# Side-chain replacements in a minibinder for an Rrf2 family regulator

The target is a bacterial Rrf2 family transcriptional regulator.

Target sequence: MRLTTKSRYGMRLILDLALYGNEKPVPLGDVSKRQKISLKYLEKLIRKLKDAGMVKSYRGPFGGHRLARAPIDISVGDIVRVLEDISAITNCADKREKVCGICTRAGECVTQWVWIEASRTMFKRLDEINIATLLDQKDALIGEARKYMQISPQ

Starting minibinder: DEARERFIEEFFGVHDRLVAALDEYKVPESLSDPILEYFLLNFEGALAAGLNPRQQRAFIREFERFAEEARQEFRRMQREGRLPQ

All structures and outcomes below are computed predictions, plausible but not checked by experiment.

Trial 1. What does L36W do to the starting design, our current lead? L36, on the binder's second helix, rests against target Y41 and K44. Prediction: The modelled interaction gets weaker, and the variant has no reliable placement on the target. Tryptophan may be too bulky for this spot.

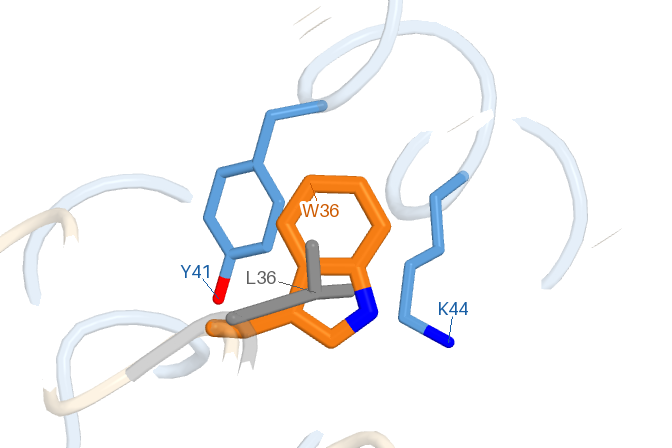
L36W beside target Y41 and K44, with the old side chain in gray, the new one in orange and target residues in blue. Each close-up shows one of several predicted models, with close polar atoms joined by dashes; only those that persist from model to model count as bonds in the text.

Trial 2. How does E37N fare next door? Binder E37 touches target T4 and T5, hydrogen bonding to both the side chain and backbone of T5. Prediction: Predicted affinity falls sharply, and the bound arrangement is uncertain. Asparagine is shorter and uncharged, so it probably cannot reproduce those bonds.

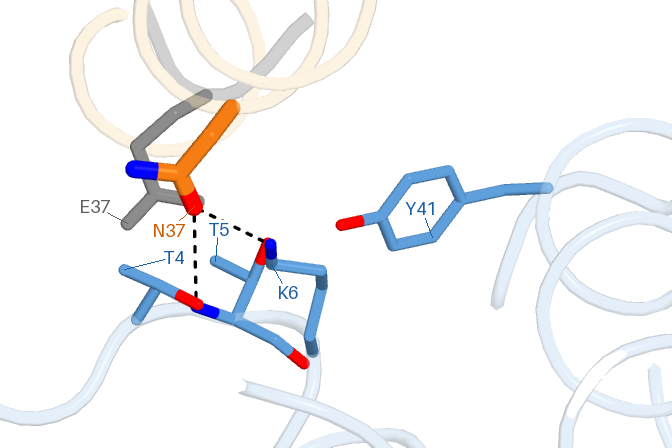
E37N with target T4, T5, K6 and Y41.

Trial 3. What about I8P? I8 sits in the binder's first helix and makes no consistent contact with the target. Prediction: The replacement is computed to be unfavorable, with no dependable complex. Contacts do not explain this, but proline lacks a backbone NH and may disturb the helix.

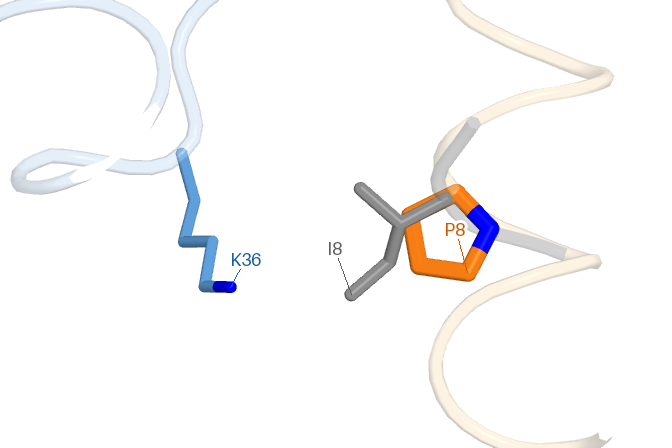
I8P and target K36.

Trial 4. What happens with D16I? D16, on the binder's first helix, lies against target K40 and hydrogen bonds to its backbone and to target S38. Prediction: The modelled interaction gets much weaker, and the binder's position becomes unclear. Isoleucine's side chain cannot accept hydrogen bonds, which likely leaves these target groups without a partner.

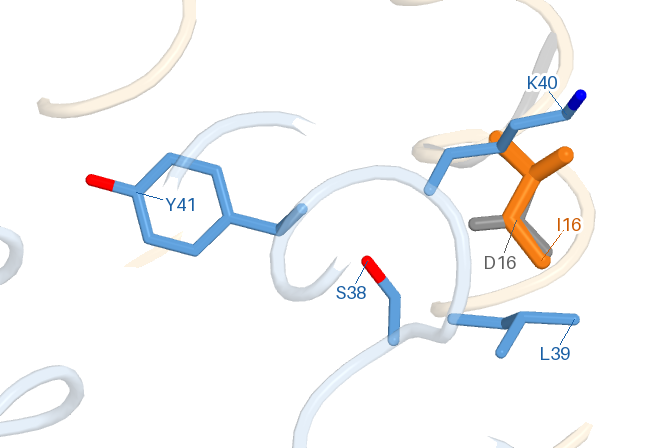
D16I superimposed on the current lead's pose, with target S38, L39, K40 and Y41.

Trial 5. How does a charge reversal, E37K, play out? It replaces the binder glutamate that meets target T4 and T5. Prediction: It is predicted to be very harmful, and no trustworthy contacts emerge. Lysine cannot stand in as a hydrogen bond acceptor, and nearby target K6 may repel it.

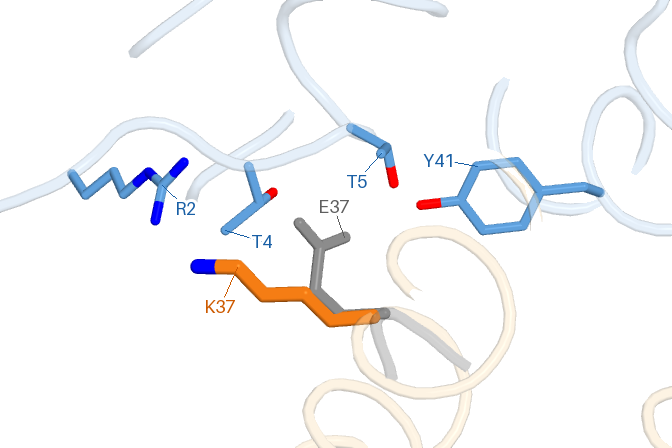
E37K overlaid on the current lead's pose, with target R2, T4, T5 and Y41.

Trial 6. What does an aromatic ring do there? E37F puts phenylalanine where the binder hydrogen bonds to target T5. Prediction: Predicted affinity drops steeply, with no well-defined complex. A ring could cover the threonines, but that presumably does not make up for the polar bonds.

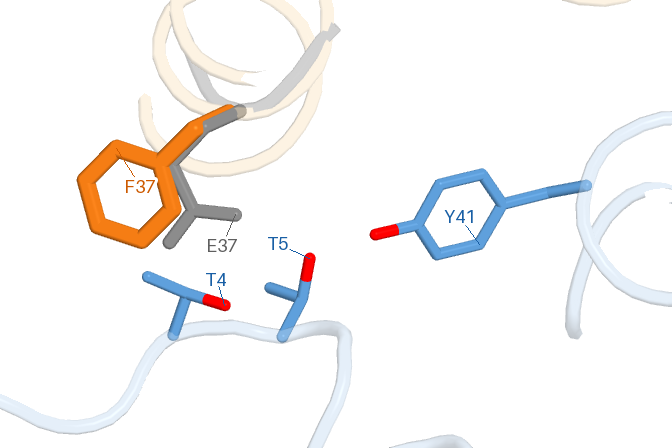
E37F placed on the current lead's pose, with target T4, T5 and Y41.

Trial 7. What is the effect of E44F? Further along the second helix, binder E44 forms a salt bridge with target R8 and a hydrogen bond with target Y9. Prediction: This is computed to be strongly unfavorable, and the docking is uncertain. The likely cause is that phenylalanine can form neither link.

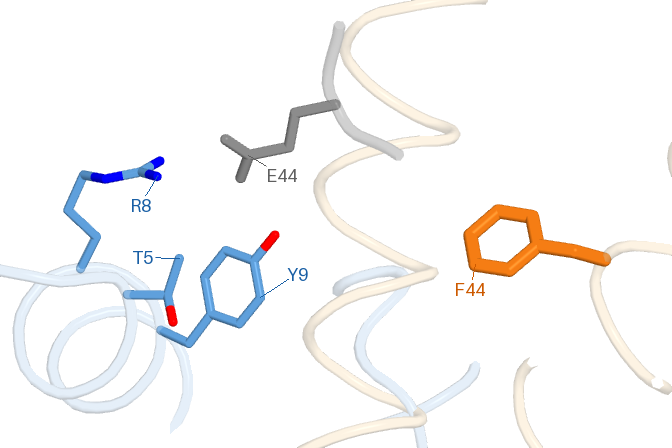
E44F superimposed on the current lead's pose, with target T5, R8 and Y9.

Trial 8. How does E37T compare? A small hydroxyl-bearing residue replaces the binder glutamate that reaches target T4 and T5. Prediction: The modelled interaction is far weaker and has no settled geometry. Threonine is probably too short to reach, and its branched shape is a poor fit for helices.

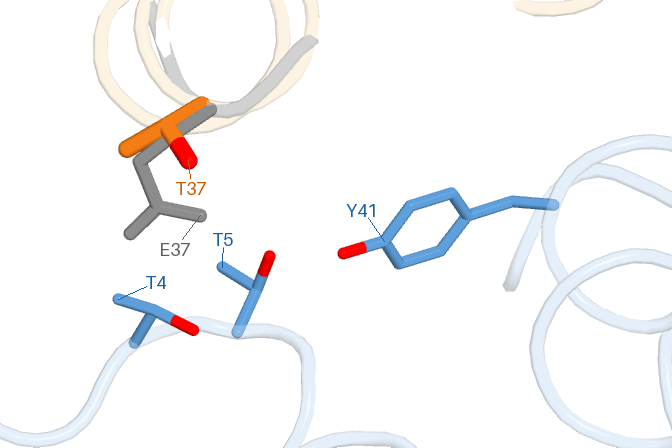
E37T overlaid on the current lead's pose, with target T4, T5 and Y41.

Trial 9. And E37R? This puts a long, flexible side chain at the binder's contact with target T4 and T5. Prediction: Predicted affinity falls a long way, and the arginine's contacts cannot be trusted. Arginine is a positively charged hydrogen bond donor, whereas the site seems to call for an acceptor.

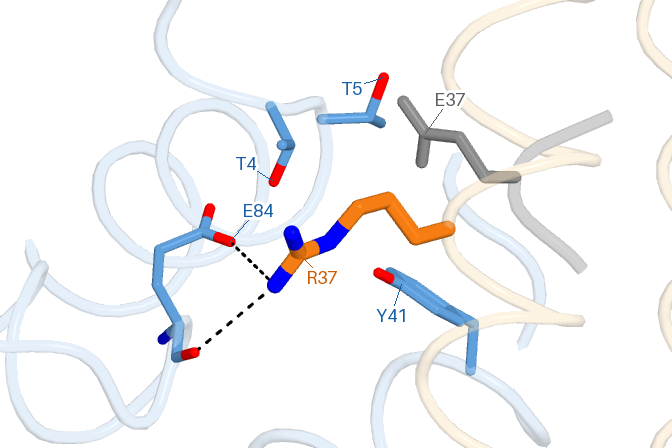
E37R with target T4, T5, Y41 and E84.

Trial 10. What comes of L40F? On the second helix, binder L40 nestles among target T5, Y9 and Y41. Prediction: The replacement is predicted to be very harmful, leaving the binding mode unresolved. Both residues are hydrophobic, so the trouble may be a rigid ring crowding a limited space.

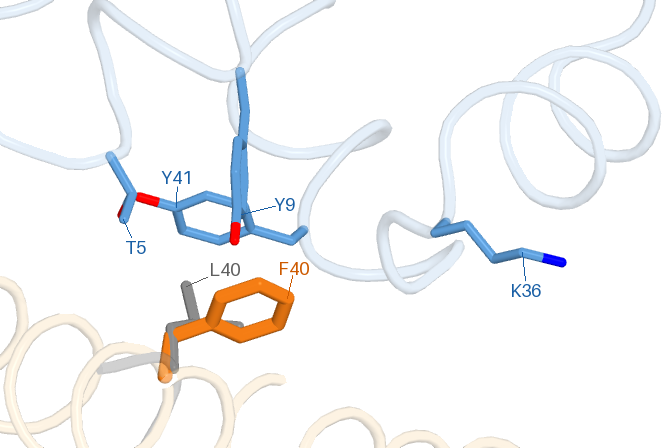
L40F with target T5, Y9, K36 and Y41.

Trial 11. What does E44G do? It removes the binder side chain that pairs with target R8 and Y9. Prediction: The modelled interaction weakens greatly, and no reliable complex results. Losing both polar links is the probable reason, and glycine may also loosen the helix.

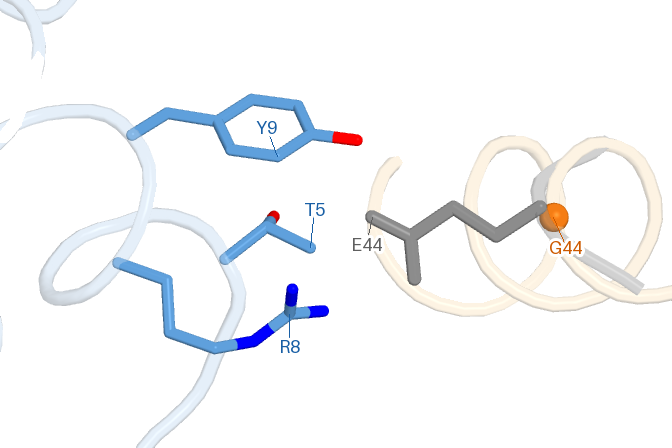
E44G placed on the current lead's pose, with target T5, R8 and Y9.

Trial 12. How does L36A fare? The binder leucine against target Y41 and K44 is trimmed to a methyl group. Prediction: Predicted affinity falls, and the placement is doubtful. Alanine may be too small to keep useful contact with target Y41.

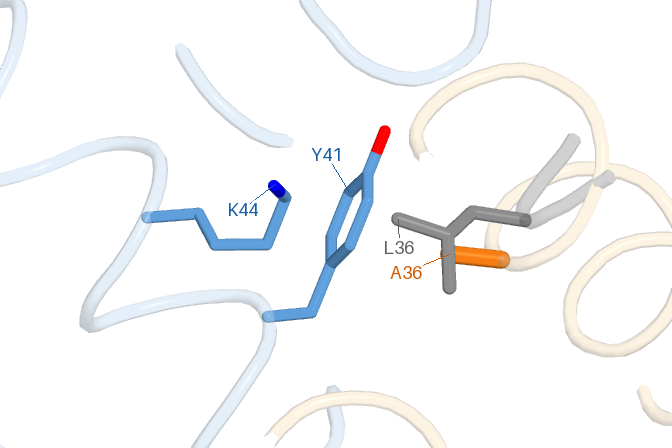
L36A with target Y41 and K44.

Trial 13. What follows from D33G? D33, on the binder's second helix, touches target K6 and forms salt bridges with it and with target K44. Prediction: The change is computed to be highly unfavorable, with no clear bound structure. It probably costs both the charge pairing and some helix stability, which this trial cannot separate.

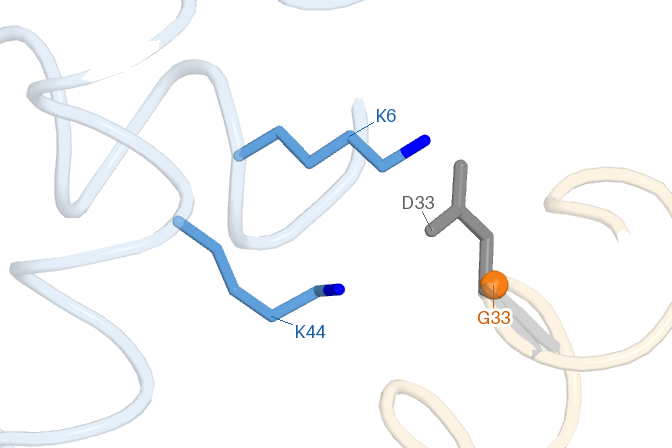
D33G with target K6 and K44.

Trial 14. What about E37Q? The binder side chain that bonds to target T5 keeps its length but becomes a neutral amide. Prediction: The modelled interaction gets weaker, though less so than with the other replacements here. The contacts are again uncertain, but the pattern suggests that reach and negative charge both matter.

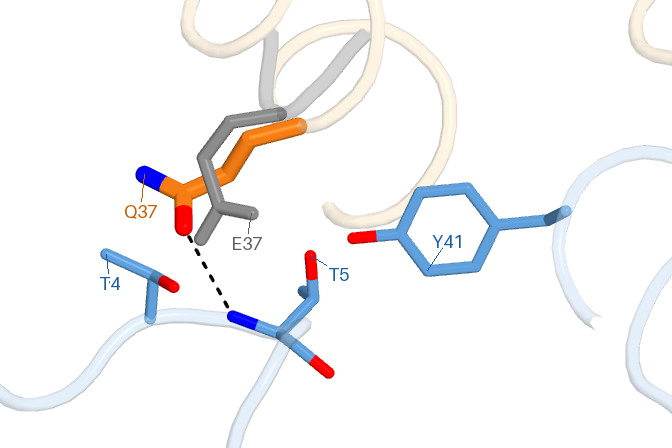
E37Q with target T4, T5 and Y41.

Trial 15. What is the effect of F12N? On the first helix, binder F12 leans on the target loop of K36, I37 and S38. Prediction: Predicted affinity rises, and this variant becomes the current lead. N12 touches target S38 and hydrogen bonds to its backbone. Elsewhere, binder I8 now meets target K36, binder H15 settles against target S38, and binder D16 adds a hydrogen bond to the backbone of target L39. A smaller, polar residue seems to let the helix fit the loop more closely.

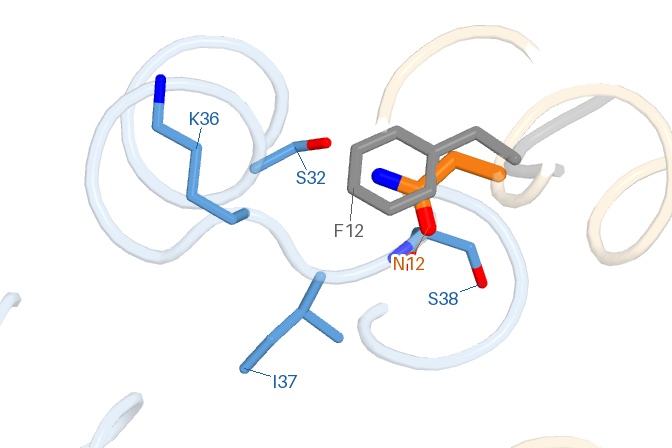
F12N with target S32, K36, I37 and S38.

Trial 16. With N12 in place, how does E44V do? Valine replaces the binder's partner for target R8 and Y9. Prediction: It is predicted to be very harmful, and the binder has no convincing position. A short nonpolar branch presumably offers little to either target residue.

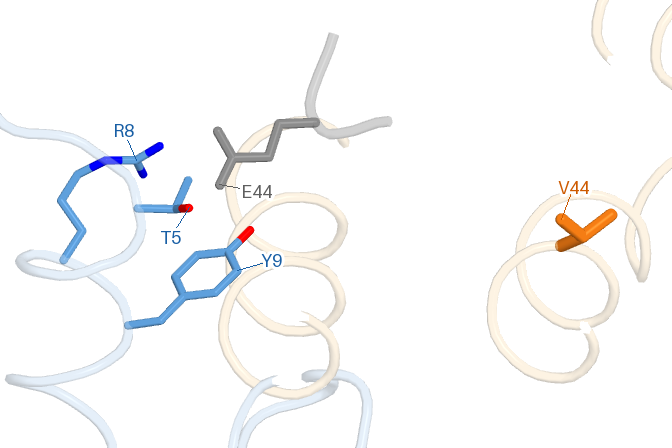
E44V overlaid on the current lead's pose, with target T5, R8 and Y9.

Trial 17. What happens with E44M? Methionine is similar in length to the binder glutamate that links target R8 and Y9. Prediction: Predicted affinity falls sharply, with the geometry left in doubt. Together with the other replacements here, this points to the carboxylate as the feature that matters.

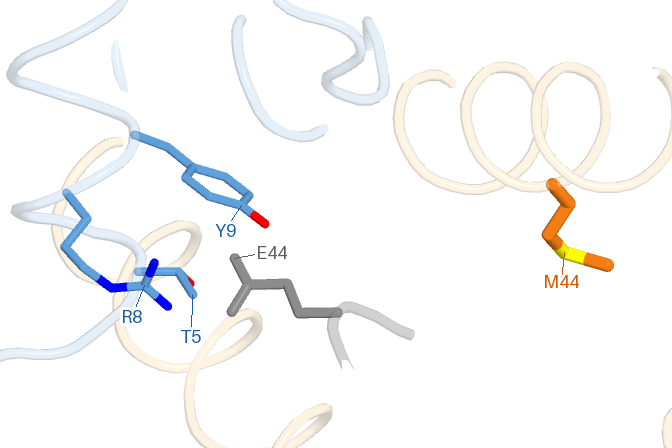
E44M superimposed on the current lead's pose, with target T5, R8 and Y9.

Trial 18. How does L36N play out? An amide of similar size replaces the binder leucine lying against target Y41 and K44. Prediction: The modelled interaction gets much stronger, so the current lead now carries both F12N and L36N. N36 still touches target Y41 but no longer K44, and it gains no hydrogen bond, so the contacts do not explain the improvement. Given the results for tryptophan and alanine, both tried before F12N, a medium-sized polar residue may suit this spot.

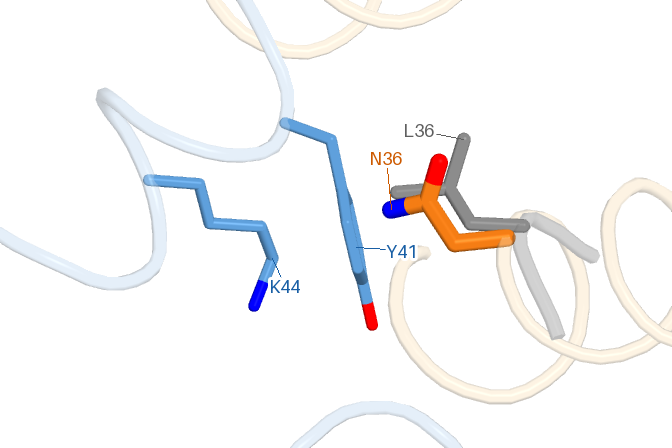
L36N with target Y41 and K44.

Trial 19. What does L40S do? Serine replaces the binder leucine that sits among target T5, Y9 and Y41. Prediction: Predicted affinity is about unchanged, and the current lead keeps L40. S40 touches target T5 and Y9 but not Y41. Elsewhere, binder E5 loses its salt bridge to target K36, binder N12 loses a hydrogen bond to that lysine's backbone, and binder H15 loses its hydrogen bond to target S38. It is unclear why these losses cost so little, but position 40 appears to tolerate shrinking better than enlargement.

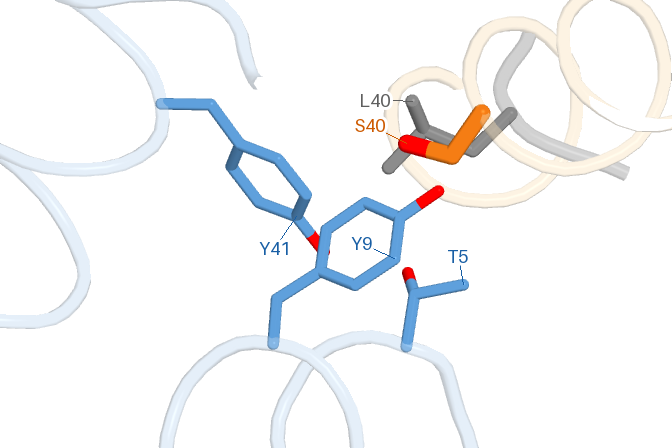
L40S with target T5, Y9 and Y41.

The best design of the series combines F12N and L36N, and its modelled interaction is much stronger than that of the starting design.

Final sequence: DEARERFIEEFNGVHDRLVAALDEYKVPESLSDPINEYFLLNFEGALAAGLNPRQQRAFIREFERFAEEARQEFRRMQREGRLPQ

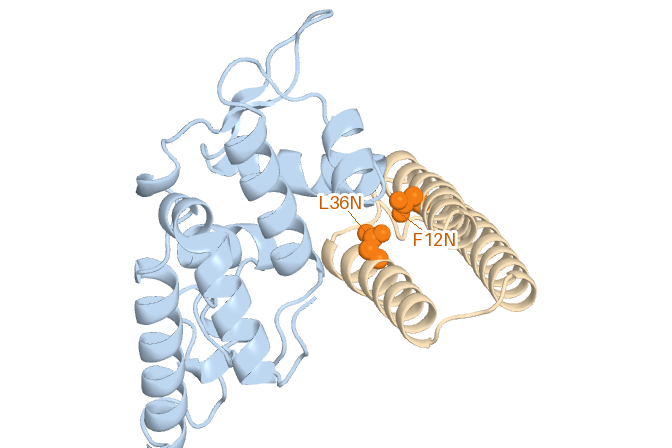
The whole final complex, with the target in pale blue, the binder in pale orange and the side chains from F12N and L36N as orange spheres.

So what does this target want from a binder? The predictions favor acidic side chains facing its basic residues and hydrogen bond donors. Binder D16 engages target S38 and the backbone of L39 and K40, binder D33 bridges target K6 and K44, binder E37 holds target T5, and binder E44 pairs with target R8 and Y9. Every replacement tried at these positions is predicted to be harmful, even glutamine at 37, although 16 and 33 each have just one trial behind them. Binder E5, D23 and E29 add modelled salt bridges to target K36, R47 and K48 respectively, while binder H15 meets target S38 and Y41 and binder V19 meets target K40, but no trial tests their importance.

The predictions also favor asparagine at binder position 12, where it bonds to the target loop's backbone, and at 36, beside target Y41. At binder position 40, leucine and serine do about equally well. They argue against large aromatic rings at binder positions 12, 36 and 40, alanine at 36, proline at 8 in the first helix, and above all giving up the carboxylates at 16, 33, 37 and 44.